Researcher: The target is ribonuclease P protein component 2 from a Candidatus Woesearchaeota archaeon.

Target sequence: MKPLLPSLRERKRYLVYEIISNGPIQDTKTVSKTFWSAFNRYLGELGCSQAGIMILEDKYNKQNQRGVIRVNNKFVDKIIANLALIDNIDNQKTIVNTVGVSGTLKKAQGKYIAA

Starting nanobody: QVQLVESGGGLVQAGGSLRLSCAASGLTSSILMVGWFRQAPGKEREFVAAILSDGDTLYADSVKGRFTISRDNSKNTQYLQMNSLKPEDTAVYYCAALARGSGGSYGTFFYWGQGTQVTVSS

A model of the two together, with the target as the first chain:
């Protein structure tokens, strides 16, 4: 019997999210805290580790309320779904929409954030 | 287009059970998640349960251990089995589907059903 090959390699994706709200949401730490709470609730600590989640707070554009999350490609759809379930940030009703996903940070910023 | 039709709502005594069904038509590979939300009188709509496209399930803390979501892909139907019902579960239950936008975009939005009333008497 042949030995099994190593597992598939993990690839990273850069997910661009948009926070839709009536008032401005400019506190990146509050956004990140809200996102981590949602991810932990639905994925748990092990799931979050497997997803390879990195919230790029320094890439948050306050003008259009778009930011970037780096995530394992296998978990992109789960993160999209978890973000969509967030309906409140900083005591404001919100919709957290995914605008696009790219293979590199440069493409994600150029295509979807455009500073 | 995606259409969602709920059934199975009704009146039930506390401690009882109900099974909700949501028949979907027009679902495509762009559907990321199907599930249920509920809205009680005077309250905001809240998440209840969902199945992701890979089969993983999500539950609100208030229903964990009492509610079970499942699906039958051959019938494009999902089910919410609600056990040990409490008066606080009284609400209109909405079937929902999270879709990725057409044309290759990852932009997302929800489709919603009309809702089915669940009333749990004490």
């Amino acid at each position: 019997m042949k030995p099994l090959l190593p597992s598939l390699r993990e690839r990273k994706r850069y997910l661009v999210y948009e926070i839709i709200s009536n008032g401005p949401i400019q506190d990146t730490k509050t956004v990140s805290k809200t996102f981590w709470s949602a991810f932990n609730r639905y994925l748990g600590e092990l799931g979050c580790s497997q997803a390879g989640i990195m919230i790029l707070e320094d890439k948050y554009n306050k003008q259009n309320q778009r930011g970037v999350i780096r995530v394992n490609n296998k978990f992109v759809d789960k993160i999209i779904a978890n973000l969509a379930l967030i309906d409140n940030i900083d005591n404001q009703k919100t919709i957290v929409n995914t605008v696009g996903v790219s293979g590199t940070l440069k493409k994600a910023q150029g295509k979807y954030i455009a500073a | 287009q995606v259409q969602l039709v709920e059934s199975g709502g009704g009146l039930v005594q506390a401690g009882g059970s109900l099974r909700l069904s949501c028949a979907a038509s027009g679902l495509t590979s762009s559907i990321l998640m199907v599930g249920w939300f509920r809205q009680a009188p005077g309250k905001e709509r809240e998440f209840v349960a969902a199945i992701l496209s890979d089969g993983d399930t999500l539950y609100a803390d208030s229903v964990k251990g009492r509610f079970t979501i499942s699906r039958d892909n051959s019938k494009n139907t999902q089910y919410l089995q609600m056990n040990s019902l409490k008066p606080e579960d009284t609400a209109v239950y909405y079937c929902a589907a999270l879709a990725r936008g057409s044309g290759g975009s990852y932009g997302t939005f929800f489709y919603w059903g009309q809702g089915t009333q669940v009333t749990v008497s004490s």

Modeller: All structures and mutation effects here are computed predictions, not measurements.

Researcher: Numbering sequentially along each chain, is Y106L in the binder's CDR3 bad news for binding?

Modeller: No, the prediction is neutral, so the starting sequence remains the working design. Tyr106 rests against target Gly100, while leucine only grazes target Val99. That aromatic contact seems dispensable here.

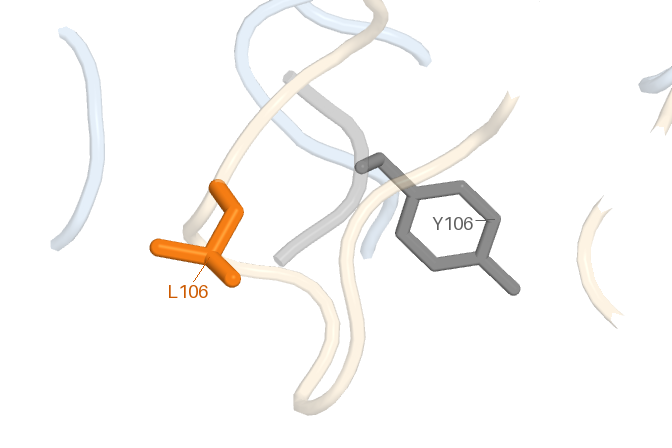
Y106L, with the old binder overlaid on the new pose, the old side chain gray and the new orange; target residues, otherwise blue, are too distant to appear. Each close-up shows one of several predicted models, with close polar atoms joined by dashes; a bond that most other predictions lack is treated as absent in the text.

Researcher: Would I regret ordering T57L+F110W?

Modeller: No, predicted binding improves, and this becomes the working design. In CDR3, both rings at 110 lie against target Ala84, while neither residue at CDR2 position 57 makes lasting contact. The larger tryptophan may cover that helical surface better, but neither mutation can be credited alone.

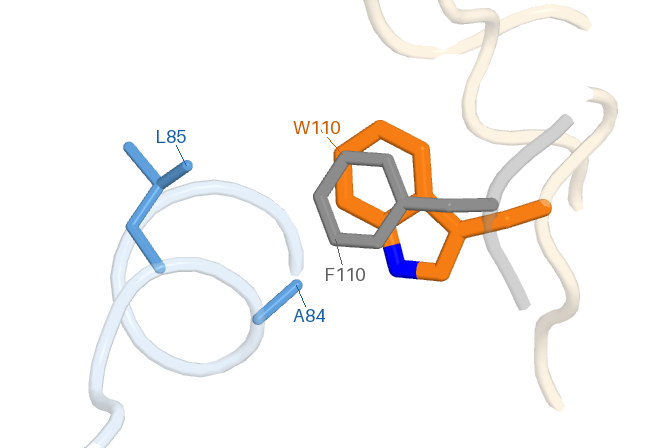
F110W beside target Ala84 and Leu85.

Researcher: Is the S53A variant a better binder than the working design?

Modeller: No, they are predicted to be on par, so Ser53 stays. This CDR2 serine only brushes target Asp77, and alanine has no stable contact, suggesting the hydroxyl adds little.

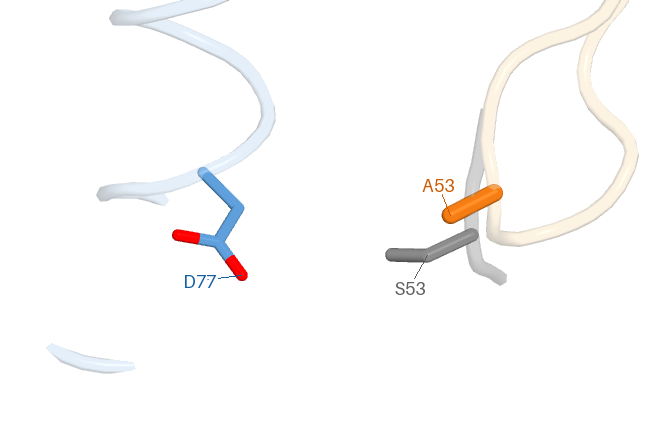
S53A beside target Asp77.

Researcher: What happens to binding with S105Y+W110P?

Modeller: It is predicted to fall. In CDR3, Tyr105 reaches target Val99 where serine had no partner, but Pro110 loses target Ala84. Binder residues 106, 108 and 109 also gain contacts, including a backbone hydrogen bond from Tyr106 to target Thr98. Losing tryptophan may outweigh all this, though the pair leaves the cause open.

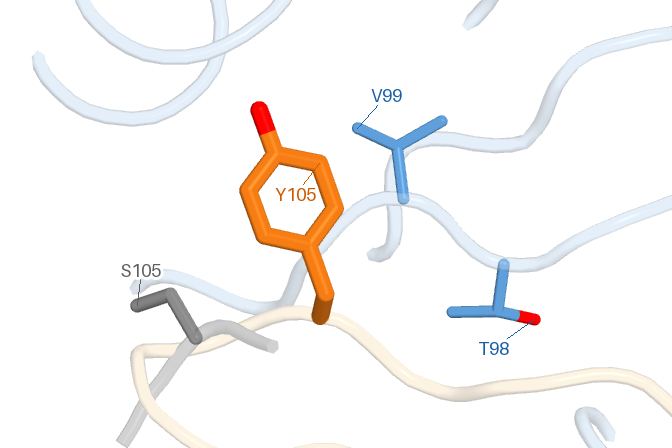
S105Y beside target Thr98 and Val99, with the old binder overlaid on the new pose.

Researcher: Is D54V+D56T bad news for binding?

Modeller: Yes, modelled binding suffers. Both CDR2 aspartates form salt bridges with target Lys78. Val54 still leans on that lysine, and Thr56 skims it and target Tyr42, but neither offers a negative charge, which probably explains the loss.

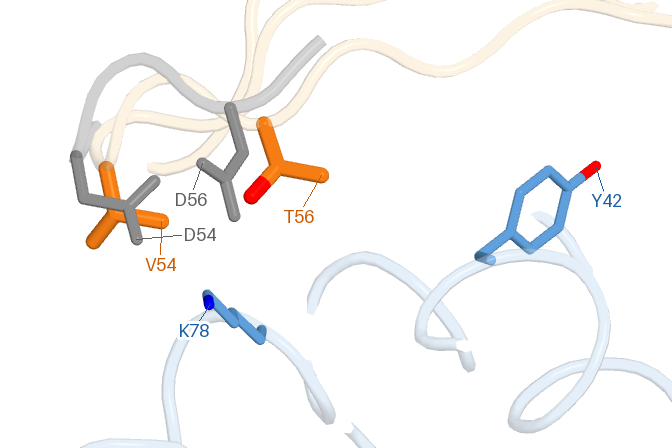
D54V+D56T beside target Tyr42 and Lys78.

Researcher: Is L32R+D56Y something I'd regret ordering?

Modeller: Probably, as predicted binding gets far worse. The variant gives up CDR1 Leu32, which sits against target Asp77 and Ile80, and Asp56, which pairs with target Lys78. Neither replacement can be placed reliably, so their contacts and shares of the damage are unknown.

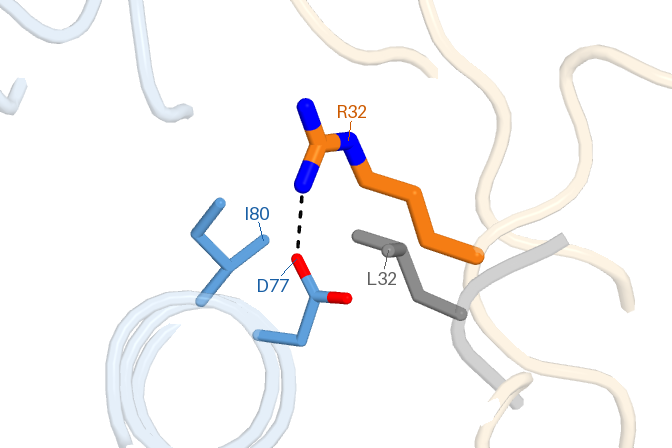
L32R with target Asp77 and Ile80.

Researcher: Does L32T+Y59V bind better than the working design?

Modeller: No, it is a poorer binder in the prediction. Thr32 keeps target Asp77 and Ile80 and adds Ala81, which binder Leu98 loses. CDR2 position 59 grazes target Tyr42 either way. A smaller, polar residue at 32 may suit the target's isoleucine less, but Y59V could also contribute.

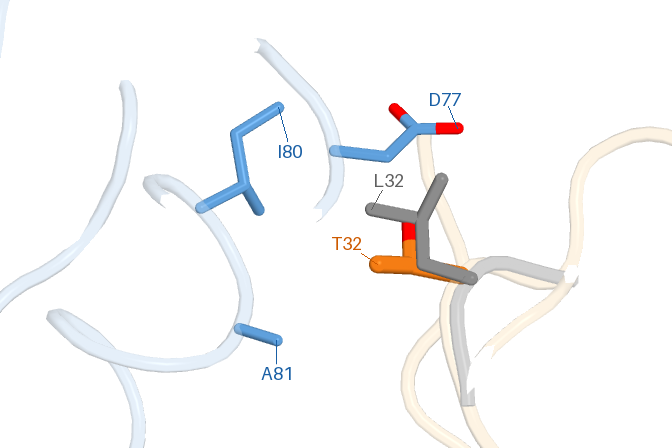
L32T beside target Asp77, Ile80 and Ala81.

Researcher: What happens to binding in the G107S variant?

Modeller: It is expected to stay put, so the mutation is not kept. CDR3 Gly107 lightly touches target Thr98 and Val99. Serine hydrogen-bonds to the latter's backbone, and binder Tyr106 gains target Ile80, with no evident benefit.

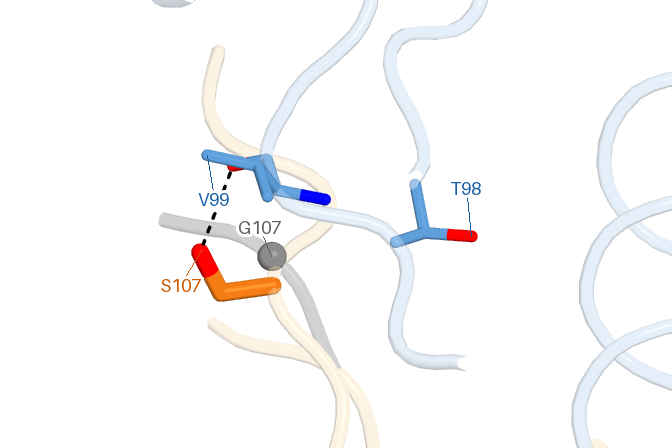
G107S beside target Thr98 and Val99.

Researcher: Does S105I+W110Y hurt binding?

Modeller: Yes, predicted binding suffers badly. Position 105 has no lasting contact before or after, while Tyr110 merely skims target Ala84 and Leu85. Losing tryptophan's packing against that alanine is a plausible cause, though not an isolated one.

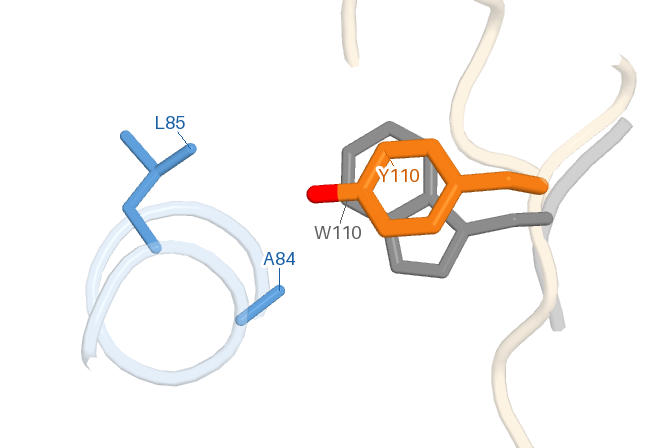
W110Y beside target Ala84 and Leu85.

Researcher: Would I regret ordering L52T?

Modeller: Probably, since computed binding drops sharply. CDR2 Leu52 lies against target Lys78, while threonine holds no steady contact. It may be too short to reach.

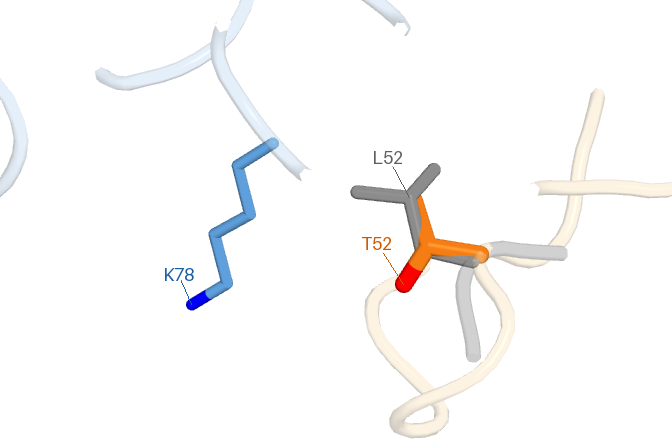
L52T with target Lys78.

Researcher: Is the D54L variant a better binder?

Modeller: No, it is predicted to be poorer. The salt bridge to target Lys78 disappears, and Leu54 finds no stable partner, although binder Leu52 gains target Ala81. This single mutation suggests that Asp54's charge matters even with Asp56 present.

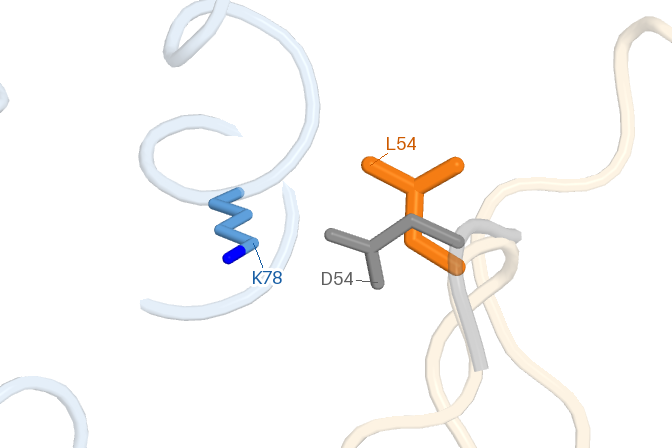
D54L with target Lys78.

Researcher: What does W110V do to binding?

Modeller: Predicted binding falls steeply. Valine loses the contact with target Ala84, and binder Met33 loses target Ala81. With the proline and tyrosine variants, this suggests that position 110 needs a large, mostly nonpolar ring seated on the helix.

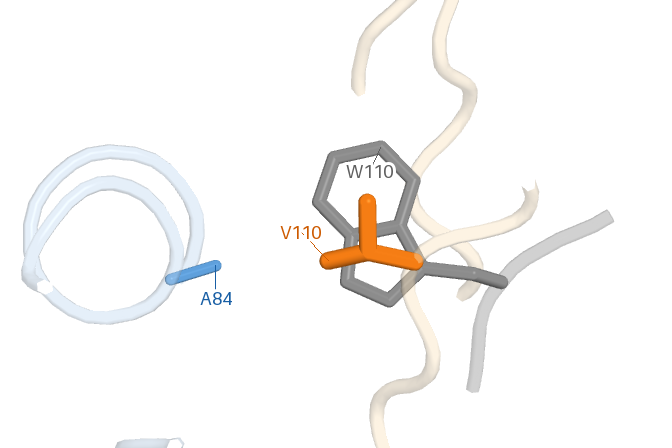
W110V with target Ala84.

Researcher: Is L32F bad news for binding?

Modeller: Yes, modelled binding weakens. Phenylalanine meets target Asp77 and Ile80 as leucine does, but binder Leu98 loses target Ala81, and binder Arg100 loses its salt bridge to target Asp77. The extra bulk may disturb these CDR3 neighbours.

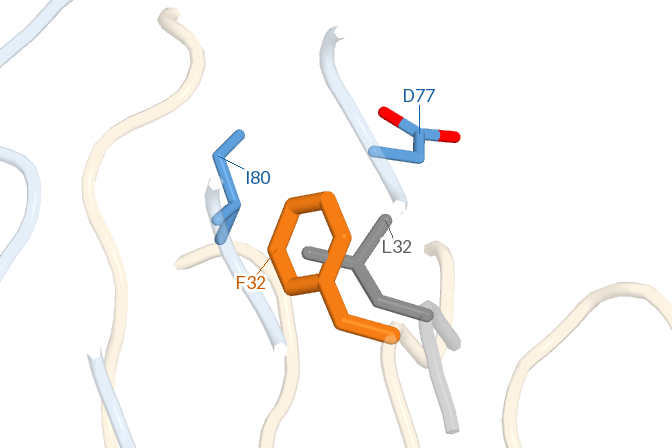
L32F beside target Asp77 and Ile80.

Researcher: Is G107R something I'd regret ordering?

Modeller: No, it improves predicted binding and joins the working design. Arginine settles against target Val99, which glycine only brushes. Binder Tyr106 gains target Val76 and Ile80, and binder Thr108 adds a hydrogen bond to the backbone of target Thr98. A better-seated CDR3 may outweigh placing a positive charge near target Arg66.

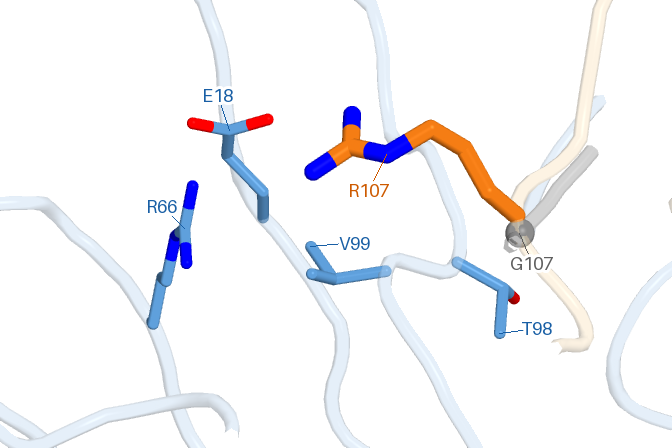
G107R with target Glu18, Arg66, Thr98 and Val99.

Researcher: Does D54Y bind better than this working design?

Modeller: No, it is expected to bind less well. Tyrosine trades the salt bridge for packing against target Lys78, and binder Lys64 comes near the like-charged target Arg41. As with valine and leucine, an uncharged side chain seems a poor substitute for the acid.

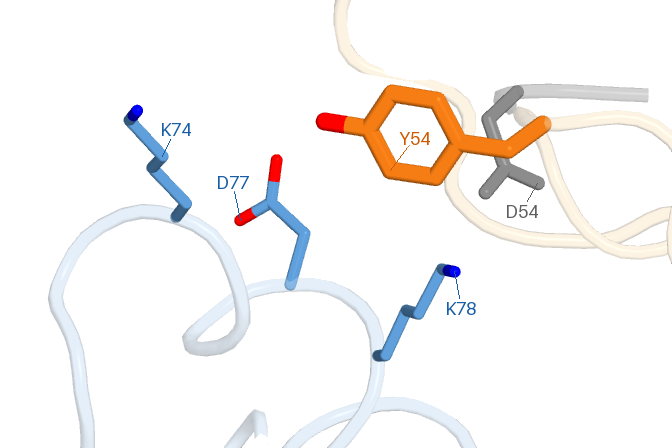
D54Y with target Lys74, Asp77 and Lys78.

Researcher: What happens to binding with L52D+T108I?

Modeller: It is predicted to hold level, so neither mutation is kept. Leu52 by now only grazes target Ala81, whereas Asp52 hydrogen-bonds to target Tyr42 and forms a salt bridge with target Lys78. Ile108 exchanges threonine's hydrogen bonds to target Thr98 for contact with target Ala84, and binder Arg107 leaves target Val99 and Arg66. Gains and losses may cancel.

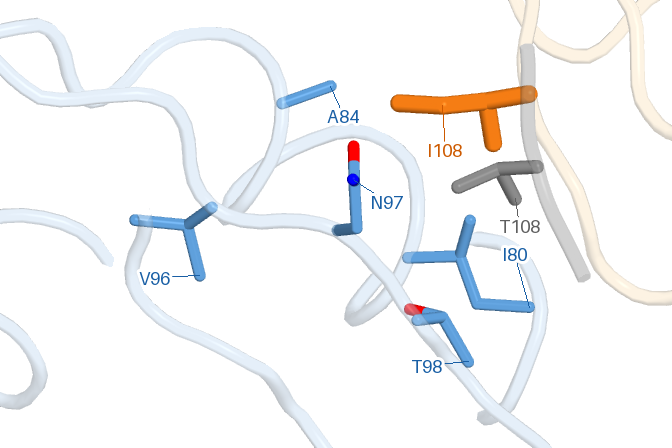
T108I with target Ile80, Ala84, Val96, Asn97 and Thr98.

Researcher: Which design comes out best?

Modeller: The one carrying T57L+G107R+F110W, predicted to bind far better than the start, with a confidently modelled interface.

Final sequence: QVQLVESGGGLVQAGGSLRLSCAASGLTSSILMVGWFRQAPGKEREFVAAILSDGDLLYADSVKGRFTISRDNSKNTQYLQMNSLKPEDTAVYYCAALARGSGGSYRTFWYWGQGTQVTVSS

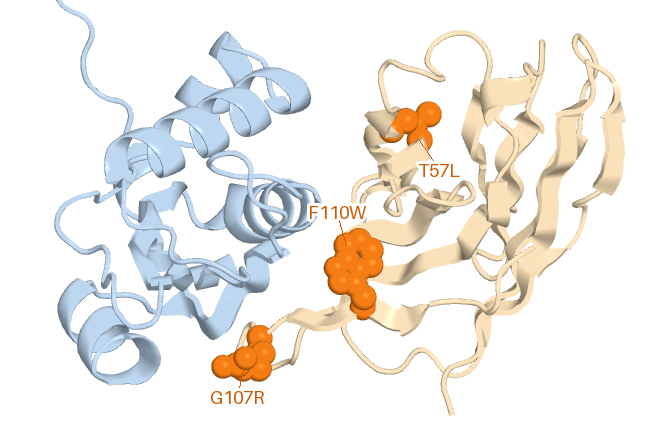
The final complex, with the target pale blue, the binder pale orange and the mutated side chains as orange spheres.

Researcher: What does this target want from a binder?

Modeller: The predictions favor nonpolar cover over the target's helical Ile80, Ala81, Ala84 and Leu85, supplied by binder Leu32, Met33, Phe47, Leu98 and Trp110. Leucine fares best at 32 and tryptophan at 110, although its advantage over phenylalanine is never separated from T57L.

They also favor acids at binder positions 54 and 56 facing target Lys78, with the clearest evidence at 54. Binder Glu44, Asp61 and Arg100 form further salt bridges with target Lys93, Arg41 and Asp77 respectively, but are never varied. Along the target's Thr98 to Val101 strand, the preferred CDR3 has Arg107 packing and Thr108 hydrogen-bonding to the backbone.

The predictions argue against removing the charge at binder position 54, adding bulk at 32, putting threonine at 52, or replacing Trp110 with a residue that loses its seat on target Ala84.